# Mutations in a nanobody designed against an actinomycete YdeI/OmpD-associated protein

Target sequence: MNEITARNAAEWEAWLAAHHDTTKEVWIRTAKKHSGIESIRPDEATEVALCFGWIDSHRRRVDETWFLQRYSPRRKGSHWSAANLTLAAQLIAAGRMRPAGLAEFTRAR

Starting nanobody (VHH) sequence: QVQLQESGGGLVQPGGSLRLSCAASGFTDDDNVESWVRQAPGEGREWVSSIWVDNGTKYYADSVKGRFTIARDNVKNTLYLLMDSLKSDDTAVYYCARLDLEYLKRSWGQGTQVTVSS

This is the structural model for those sequences.
């Protein structure tokens, strides 16, 4: 099981830039909001993942402080939720969508 | 070299309506995404709506859904934003933007001011 930490969106984005096209999955070890520990928030992580054509899925409890959030590349032909289509349009308008994410969005429409 | 020019902004009372236009000039094709983005004083840019030009698929921010309509005239190469039921929170400079999907190149207009005030 591939596991990483990311304190913020910049660290997660750097990991994706280096690995998004060669890695099949990763789990982000994420601190629960009330822990006080600096850790990327799930909504923020999902937004960055979408820019690279990746998607969140399973979440796994570790203990009272930590959980694991799974991310992987979207599979060819996978269904897009209305929320993810809207988020993709927003990211495109903001200039944040990477070529890999744009390719996946173009394929889905 | 695509140039974008917005028009149609102005002062309007709450509950009123406006139509914004964004004329595109230069060489264009239909493999692009066109968007409206707004910026209120002292705030970052907020996405409003987008249209995928080749098939007409439209997307809206939750804050404007049901009140604003994005539309395009493919003959005139003009993007519209029809704004109804305007609220003071809609006061902003409205920009049109275009992303060319083949070259991943973005163009912006200069903006048009919309002010909603009683």
């Amino acid at each position: 099981m591939n596991e990483i930490t990311a304190r913020n969106a910049a660290e997660w984005e750097a990991w994706l830039a280096a690995h998004h096209d060669t890695t099949k999955e990763v789990w982000i070890r994420t601190a629960k909001k009330h822990s006080g520990i600096e850790s990327i928030r799930p909504d923020e992580a999902t937004e960055v993942a979408l820019c690279f054509g990746w998607i969140d899925s399973h979440r796994r409890r570790v203990d009272e402080t930590w959980f694991l959030q799974r991310y992987s590349p979207r599979r060819k032909g996978s269904h897009w939720s209305a929320a993810n289509l809207t988020l993709a349009a927003q990211l495109i308008a903001a200039g944040r969508m990477r070529p890999a994410g744009l390719a996946e969005f173009t394929r889905a429409r | 070299q695509v140039q974008l020019q917005e028009s149609g902004g102005g002062l309007v009372q709450p509950g009123g309506s406006l139509r914004l236009s964004c004329a595109a000039s230069g060489f264009t094709d239909d493999d692009n995404v066109e968007s409206w983005v707004r910026q209120a004083p002292g705030e970052g840019r907020e996405w409003v709506s987008s249209i995928w030009v080749d098939n007409g698929t439209k997307y809206y921010a939750d804050s404007v859904k049901g009140r604003f309509t994005i539309a395009r005239d493919n003959v005139k190469n003009t993007l519209y934003l029809l704004m109804d039921s305007l609220k003071s929170d809609d006061t902003a400079v409205y920009y049109c933007a275009r992303l060319d999907l083949e070259y991943l190149k973005r163009s912006w207009g200069q903006g048009t001011q919309v002010t909603v005030s009683s």

The target was a protein from Actinomycetes annotated as bacteriocin-protection, YdeI or OmpD-associated, and the sequence may be only one domain of it. All structures and binding effects described here were predicted by computation, and none was measured in an experiment. Residues are numbered sequentially along each chain, without an antibody numbering scheme.

The site was a mostly helical surface containing the nonpolar target residues Leu85, Ala89, Ile92, Ala93, Leu102 and Phe105. In the starting nanobody, framework Trp47 lay against target Thr86, Ala89, Gln90 and Ala93. From the CDR2 loop, Trp52 met target Phe105 and Arg109, Asp54 formed a salt bridge with that arginine, and Tyr59 covered target Leu85, Ala89 and Phe105. From CDR3, Leu101 and Leu104 touched target Leu102, while Arg106 hydrogen-bonded to the target backbone at Ile92 and Ala93. Each trial was built on, and compared with, the best design so far, called the template.

## Trial 1: leucine 104 to isoleucine

Mutating binder leucine 104 to isoleucine increased predicted affinity, and this variant became the template. Leucine had contacted target Leu102, whereas isoleucine, which branches closer to the backbone, also reached Ala103. The nanobody shifted as well. Its Trp47 left target Thr86, Ala89 and Gln90 for Ala94, and both Trp47 and Ser50 gained hydrogen bonds to the backbone of target Ala93. The benefit may therefore have come from the new placement as much as from local packing.

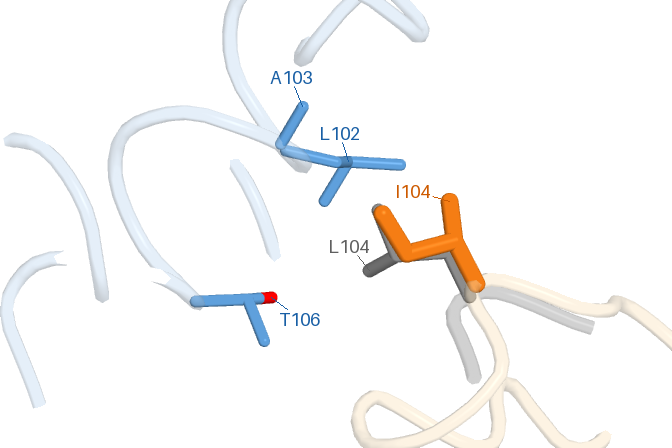
Leucine 104 (gray) to isoleucine (orange), with target Leu102, Ala103 and Thr106 in blue and the old binder laid onto the new pose. Here and below, any dashes link polar atoms that lie close in one sampled model; the text goes by what most predictions agree on, which may be fewer bonds.

## Trial 2: serine 50 to glycine, leucine 99 to arginine, isoleucine 104 to tyrosine

Changing serine 50 to glycine, leucine 99 to arginine and isoleucine 104 to tyrosine gave a far poorer predicted binder. In the template, Ser50 had bonded to the backbone of target Ala93, and both CDR3 residues had rested on target Leu102. The variant could not be placed reliably. Losing the hydroxyl, or bringing charge and bulk to a nonpolar patch, could each have been responsible.

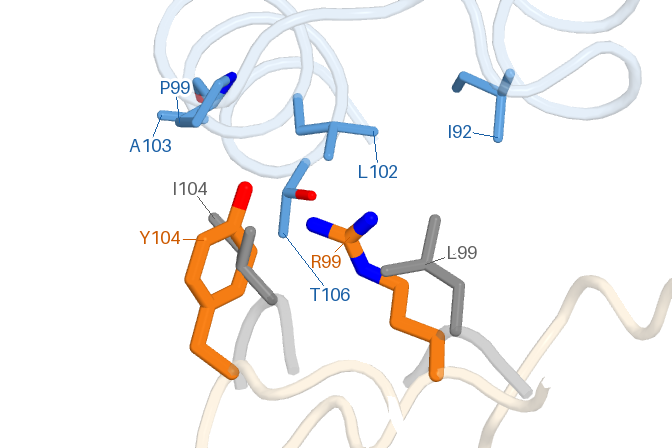
Isoleucine 104 to tyrosine and leucine 99 to arginine, overlaid on the earlier pose near target Pro99, Leu102 and Ala103.

## Trial 3: tryptophan 52 to phenylalanine, threonine 57 to tyrosine

Predicted affinity decreased sharply with tryptophan 52 to phenylalanine and threonine 57 to tyrosine. Binder Trp52 had lain against target Ala89, Ile92 and Phe105 and hydrogen-bonded to the Ala89 backbone, while Thr57 had made no persistent contact. No dependable binding geometry emerged for the variant.

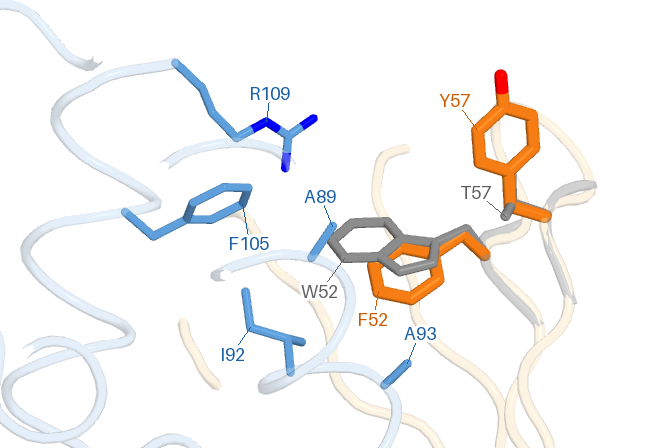
Tryptophan 52 to phenylalanine and threonine 57 to tyrosine, overlaid on the earlier pose near target Ala89, Phe105 and Arg109.

## Trial 4: tryptophan 52 to phenylalanine

Alone, tryptophan 52 to phenylalanine was also expected to hurt greatly. The binding mode was again uncertain, so this mutation was enough to unsettle the modelled complex. Phenylalanine is smaller and lacks the indole NH, and it probably gave up both nonpolar coverage and the hydrogen bond to target Ala89.

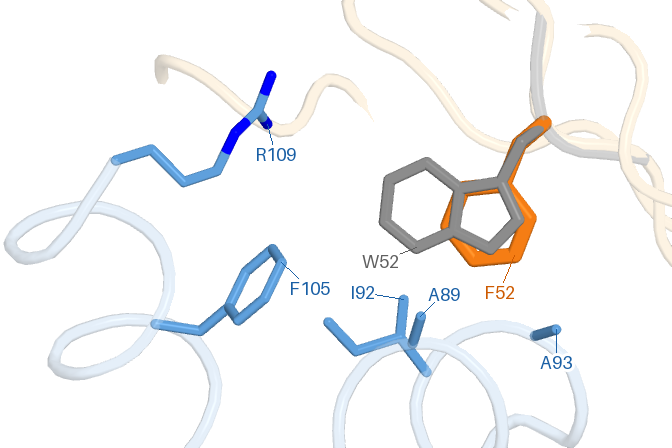
Tryptophan 52 to phenylalanine, overlaid on the earlier pose beside target Ala89, Ile92 and Phe105.

## Trial 5: tryptophan 52 to phenylalanine, asparagine 55 to aspartate

Pairing tryptophan 52 to phenylalanine with asparagine 55 to aspartate decreased predicted affinity, though less steeply. Binder Asn55 had not engaged the target consistently. The aspartate may have offset part of the cost of losing the indole, but no trustworthy pose was available to show how.

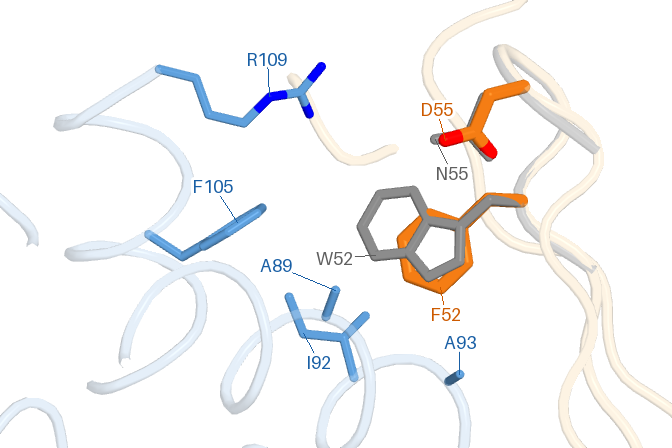
Tryptophan 52 to phenylalanine and asparagine 55 to aspartate, overlaid on the earlier pose near target Ala89, Phe105 and Arg109.

## Trial 6: asparagine 55 to aspartate, isoleucine 104 to leucine

Asparagine 55 to aspartate, with isoleucine 104 returned to leucine, produced a better predicted binder. Asp55 formed a salt bridge with target Arg109, while binder Asp31 lost its own. Leu104 only grazed target Leu102 and did not reach Ala103. The pose shifted again, returning binder Trp47 to target Thr86, Ala89 and Gln90 at the expense of its Ala93 hydrogen bond and Ala94 contact.

The new charge pair was a plausible source of the gain, although this trial did not separate the mutations. The variant became the template and differed from the start only by Asp55.

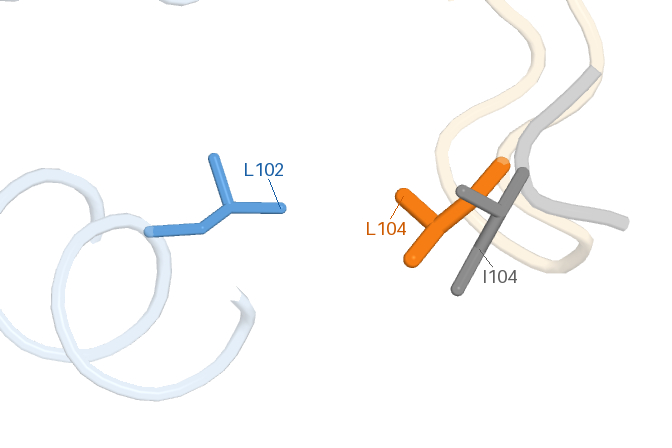
Isoleucine 104 to leucine beside target Leu102, with the old binder laid onto the new pose.

## Trial 7: serine 50 to threonine, tryptophan 52 to phenylalanine, threonine 57 to tyrosine

Together, serine 50 to threonine, tryptophan 52 to phenylalanine and threonine 57 to tyrosine were expected to hurt severely. In this template Trp52 spanned target Ala89, Ile92, Phe105 and Arg109, whereas Ser50 and Thr57 made only glancing contacts. The variant had no well-defined position on the target, and the loss could not be assigned to any one mutation.

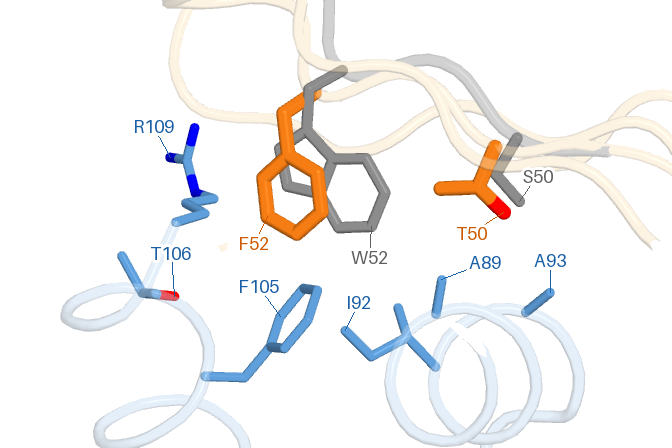
Tryptophan 52 to phenylalanine and serine 50 to threonine, with target Ala89, Ile92, Phe105 and Arg109.

## Trial 8: threonine 57 to tyrosine

Threonine 57 to tyrosine by itself caused a large decrease in predicted affinity. The threonine had merely brushed target Arg109, so little direct contact was at stake, yet the variant could not be positioned with confidence. The large ring may have fitted poorly among its CDR2 neighbours.

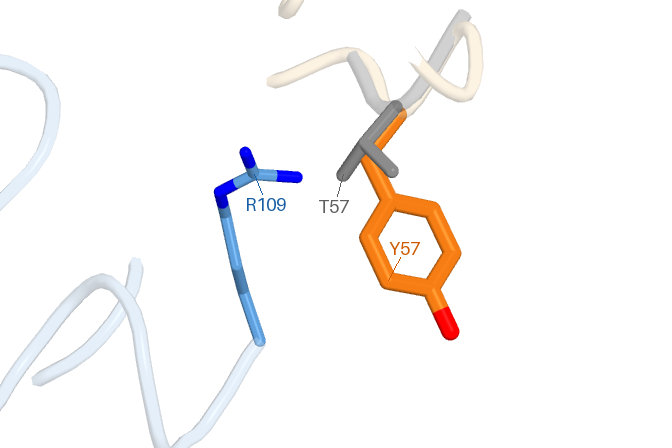
Threonine 57 to tyrosine beside target Arg109.

## Trial 9: aspartate 29 to serine, threonine 57 to tyrosine

A poorer predicted binder resulted from aspartate 29 to serine plus threonine 57 to tyrosine. Position 29, in CDR1, had no lasting target contact in either form, and Tyr57 lost the threonine's faint touch on target Arg109. The contacts did not explain why the penalty was milder than with tyrosine alone.

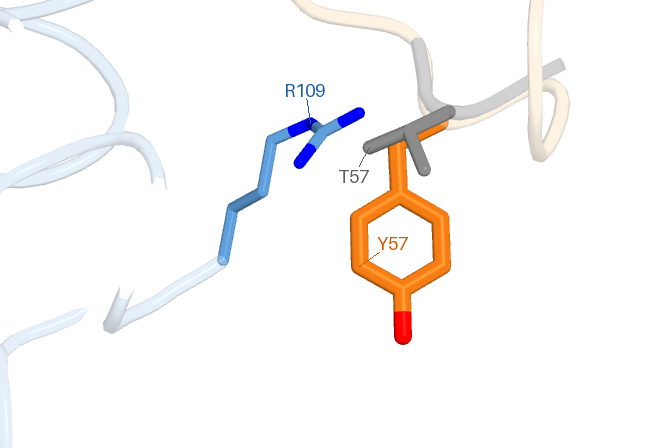
Threonine 57 to tyrosine, shown with target Arg109.

## Trial 10: tryptophan 52 to phenylalanine

On the Asp55 template, tryptophan 52 to phenylalanine again decreased predicted affinity greatly. The indole had stretched from target Ala89 and Ile92 to Phe105 and Arg109, and without it no reliable pose was found. Because Trp52 made no hydrogen bond to the target here, its breadth probably mattered in its own right.

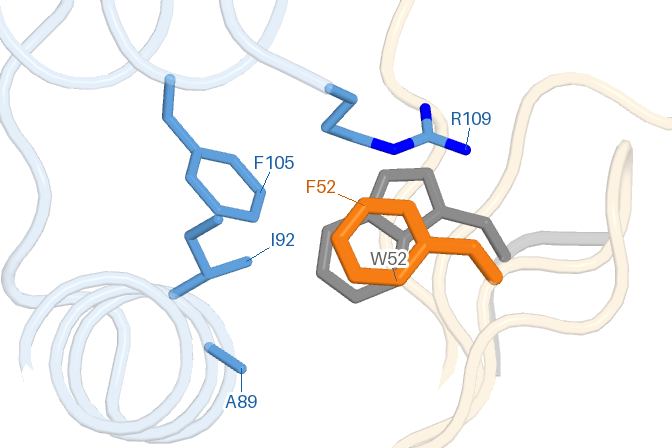
Tryptophan 52 to phenylalanine among target Ala89, Ile92, Phe105 and Arg109.

## Trial 11: tryptophan 52 to phenylalanine, aspartate 54 to proline, threonine 57 to tyrosine

Combining tryptophan 52 to phenylalanine, aspartate 54 to proline and threonine 57 to tyrosine increased predicted affinity, and all three were carried forward. Phe52 kept target Phe105 and Arg109 but released Ala89 and Ile92. Pro54 gave up the aspartate's salt bridge and made no regular contact. Target Arg109 instead gained packing from binder Tyr57 and a hydrogen bond from Tyr59. In CDR3, Leu99 and Leu104 picked up target Leu102 and Pro99, respectively, while Arg106 lost a backbone hydrogen bond to target Ala94.

Both aromatic mutations had been strongly unfavourable singly on the same template. Proline restricts the backbone and may have shaped CDR2 so that both rings could sit against the arginine, although it was never tested alone.

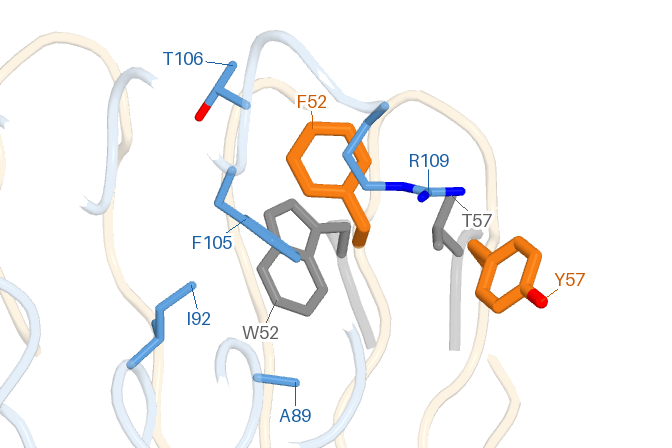
Tryptophan 52 to phenylalanine and threonine 57 to tyrosine, with target Ala89, Ile92, Phe105 and Arg109.

## Trial 12: tyrosine 59 to glutamate

Tyrosine 59 to glutamate made a much poorer predicted binder. The tyrosine had covered target Leu85, Ala89 and Phe105 while hydrogen-bonding to Arg109. Glutamate could in principle pair with that arginine, but the variant found no convincing pose, probably because a carboxylate is a poor substitute for a ring on a nonpolar surface.

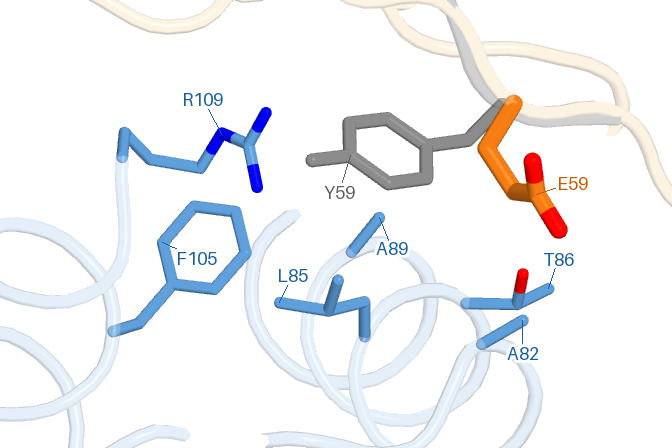
Tyrosine 59 to glutamate, overlaid on the earlier pose near target Leu85, Ala89, Phe105 and Arg109.

## Trial 13: phenylalanine 52 to leucine

Predicted affinity decreased steeply on changing phenylalanine 52 to leucine. The ring had rested against target Phe105 and Arg109, and the variant's placement was uncertain. Hydrophobicity alone seemed insufficient, perhaps because branched leucine offers no flat face to aromatic and guanidinium groups.

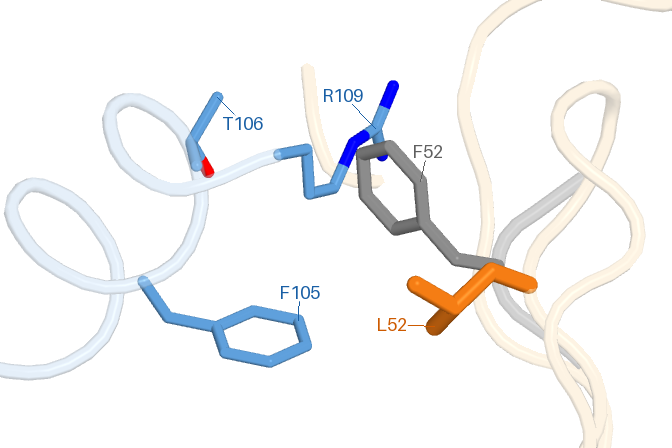
Phenylalanine 52 to leucine beside target Phe105, Thr106 and Arg109.

## Trial 14: arginine 106 to serine

Mutating binder arginine 106 to serine was expected to hurt substantially. The arginine had hydrogen-bonded to the backbone of target Ile92, which serine was apparently too short to reach. Binder Trp47 also lost target Ala89, and Leu99 lost target Leu102, although Phe52 gained target Ile92. These wider changes suggested that the arginine helped to seat the whole nanobody.

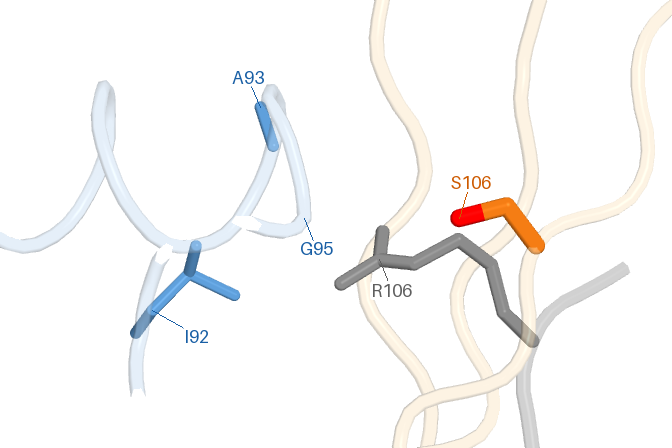
Arginine 106 to serine near target Ile92, Ala93 and Gly95.

## Trial 15: serine 35 to tyrosine, tyrosine 59 to tryptophan

With serine 35 to tyrosine and tyrosine 59 to tryptophan, the nanobody was a far poorer predicted binder. Its Ser35 had lightly touched target Ala93, and Tyr59 had combined nonpolar packing with a hydrogen bond to target Arg109. The complex could not be modelled reliably. Either enlarged side chain may have crowded the interface, and the Tyr59 hydroxyl was also gone.

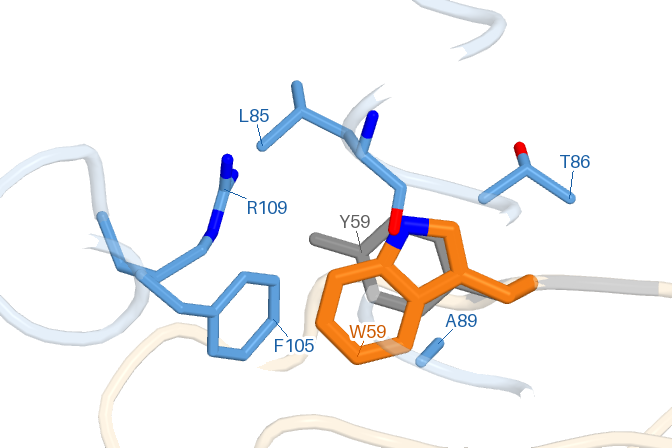
Tyrosine 59 to tryptophan, overlaid on the earlier pose near target Leu85, Ala89, Phe105 and Arg109.

## Trial 16: phenylalanine 52 to glutamine

Phenylalanine 52 to glutamine greatly decreased predicted affinity. A flexible polar amide replaced the ring that had met target Phe105 and Arg109, leaving no clear binding mode. Together with the leucine result, this pointed to a need for an aromatic side chain.

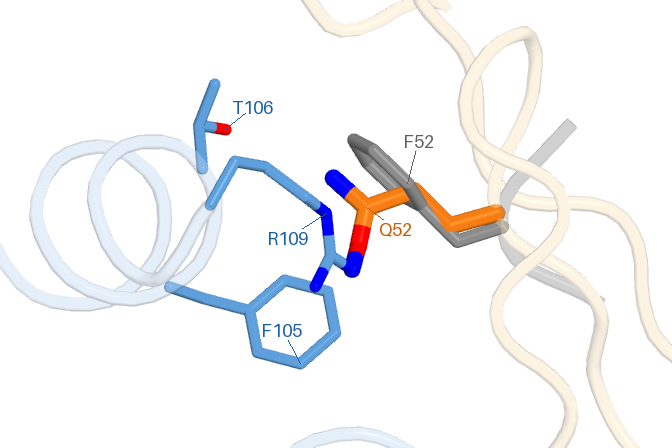
Phenylalanine 52 to glutamine beside target Phe105, Thr106 and Arg109.

## Trial 17: serine 50 to threonine

Serine 50 to threonine was expected to help and entered the template. Serine had only skimmed target Ala89 and Ala93, whereas threonine packed against Ala89 and hydrogen-bonded to its backbone. Binder Ser35 also settled onto target Ala93. The added methyl group probably filled space above the small alanine and oriented the hydroxyl. The far poorer variant of trial 7 differed from this one only in having Asp54, which supported a role for the proline.

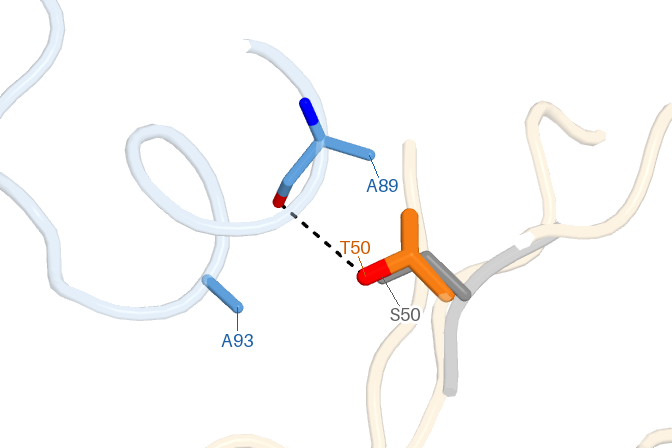
Serine 50 to threonine beside target Ala89 and Ala93.

## Trial 18: threonine 50 to serine, aspartate 55 to asparagine, tyrosine 57 to aspartate

A large decrease in predicted affinity followed threonine 50 to serine, aspartate 55 to asparagine and tyrosine 57 to aspartate. Binder Ser50 lost the hydrogen bond to target Ala89, and Ser35 no longer pressed on target Ala93. The salt bridge to target Arg109 moved from position 55 to 57, replacing the tyrosine's packing. Keeping a charge pair evidently did not make up for the combined losses.

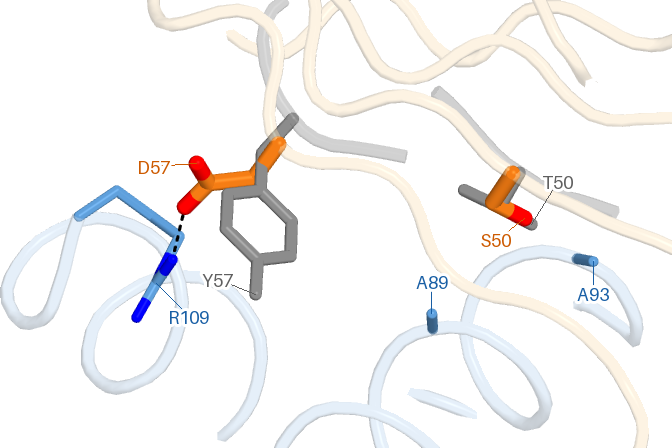
Threonine 50 to serine and tyrosine 57 to aspartate, with target Ala89, Ala93 and Arg109.

## Trial 19: tyrosine 57 to phenylalanine, tyrosine 59 to glutamine

Tyrosine 57 to phenylalanine with tyrosine 59 to glutamine yielded a much poorer predicted binder. Phe57 retained target Arg109 and extended onto Leu85 and Phe105, both of which position 59 had vacated. Gln59 still touched target Thr86 and Ala89 but hydrogen-bonded to Thr86 instead of Arg109. Loss of Tyr59 was the likelier cause, given the other results at that position, although neither mutation was isolated.

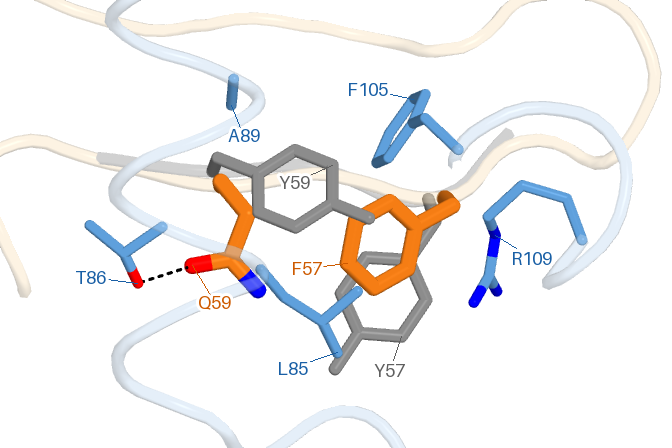
Tyrosine 59 to glutamine and tyrosine 57 to phenylalanine, with target Leu85, Thr86, Phe105 and Arg109.

## The resulting design

The best design was that of trial 17: QVQLQESGGGLVQPGGSLRLSCAASGFTDDDNVESWVRQAPGEGREWVSTIFVPDGYKYYADSVKGRFTIARDNVKNTLYLLMDSLKSDDTAVYYCARLDLEYLKRSWGQGTQVTVSS

It was a far better predicted binder than the start, with a confidently modelled interface. All its retained mutations lay in CDR2: serine 50 to threonine, tryptophan 52 to phenylalanine, aspartate 54 to proline, asparagine 55 to aspartate and threonine 57 to tyrosine.

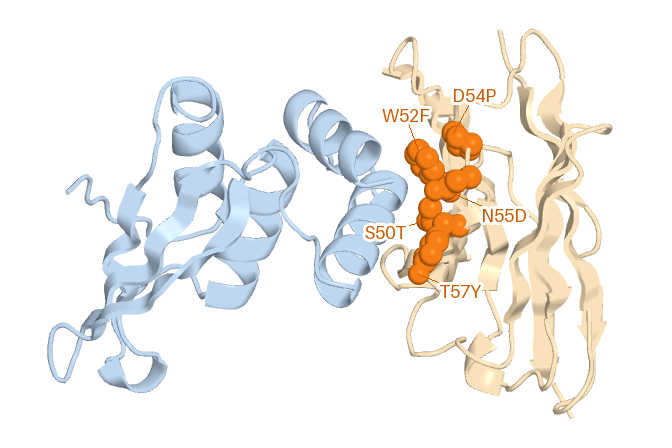
The whole final complex, with the target pale blue, the binder pale orange and side chains that differ from the start as orange spheres.

## What the predictions favoured

The predictions favoured aromatic rings around target Phe105 and Arg109, with an acidic partner for the arginine at binder position 55. Position 52 needed a ring, and phenylalanine was favoured over tryptophan only when accompanied by Pro54 and Tyr57, so these residues are best treated as a set. Position 59 preferred tyrosine, which offered both nonpolar coverage and a hydrogen bond.

Around target Ala89, Ile92 and Ala93, the preferred binder reached the backbone with compact Thr50 and long Arg106, supported by packing from Val33, Ser35 and Trp47. Binder Leu99 and Leu104 supplied aliphatic contacts to target Leu102 and Pro99.

The predictions argued against nonaromatic residues at 52, replacing Tyr59 and shortening Arg106. On the weaker evidence of combined mutations, they also discouraged bulky rings at 35 and 104, a positive charge at 99, and moving the acid from 55 to 57 at the cost of a ring.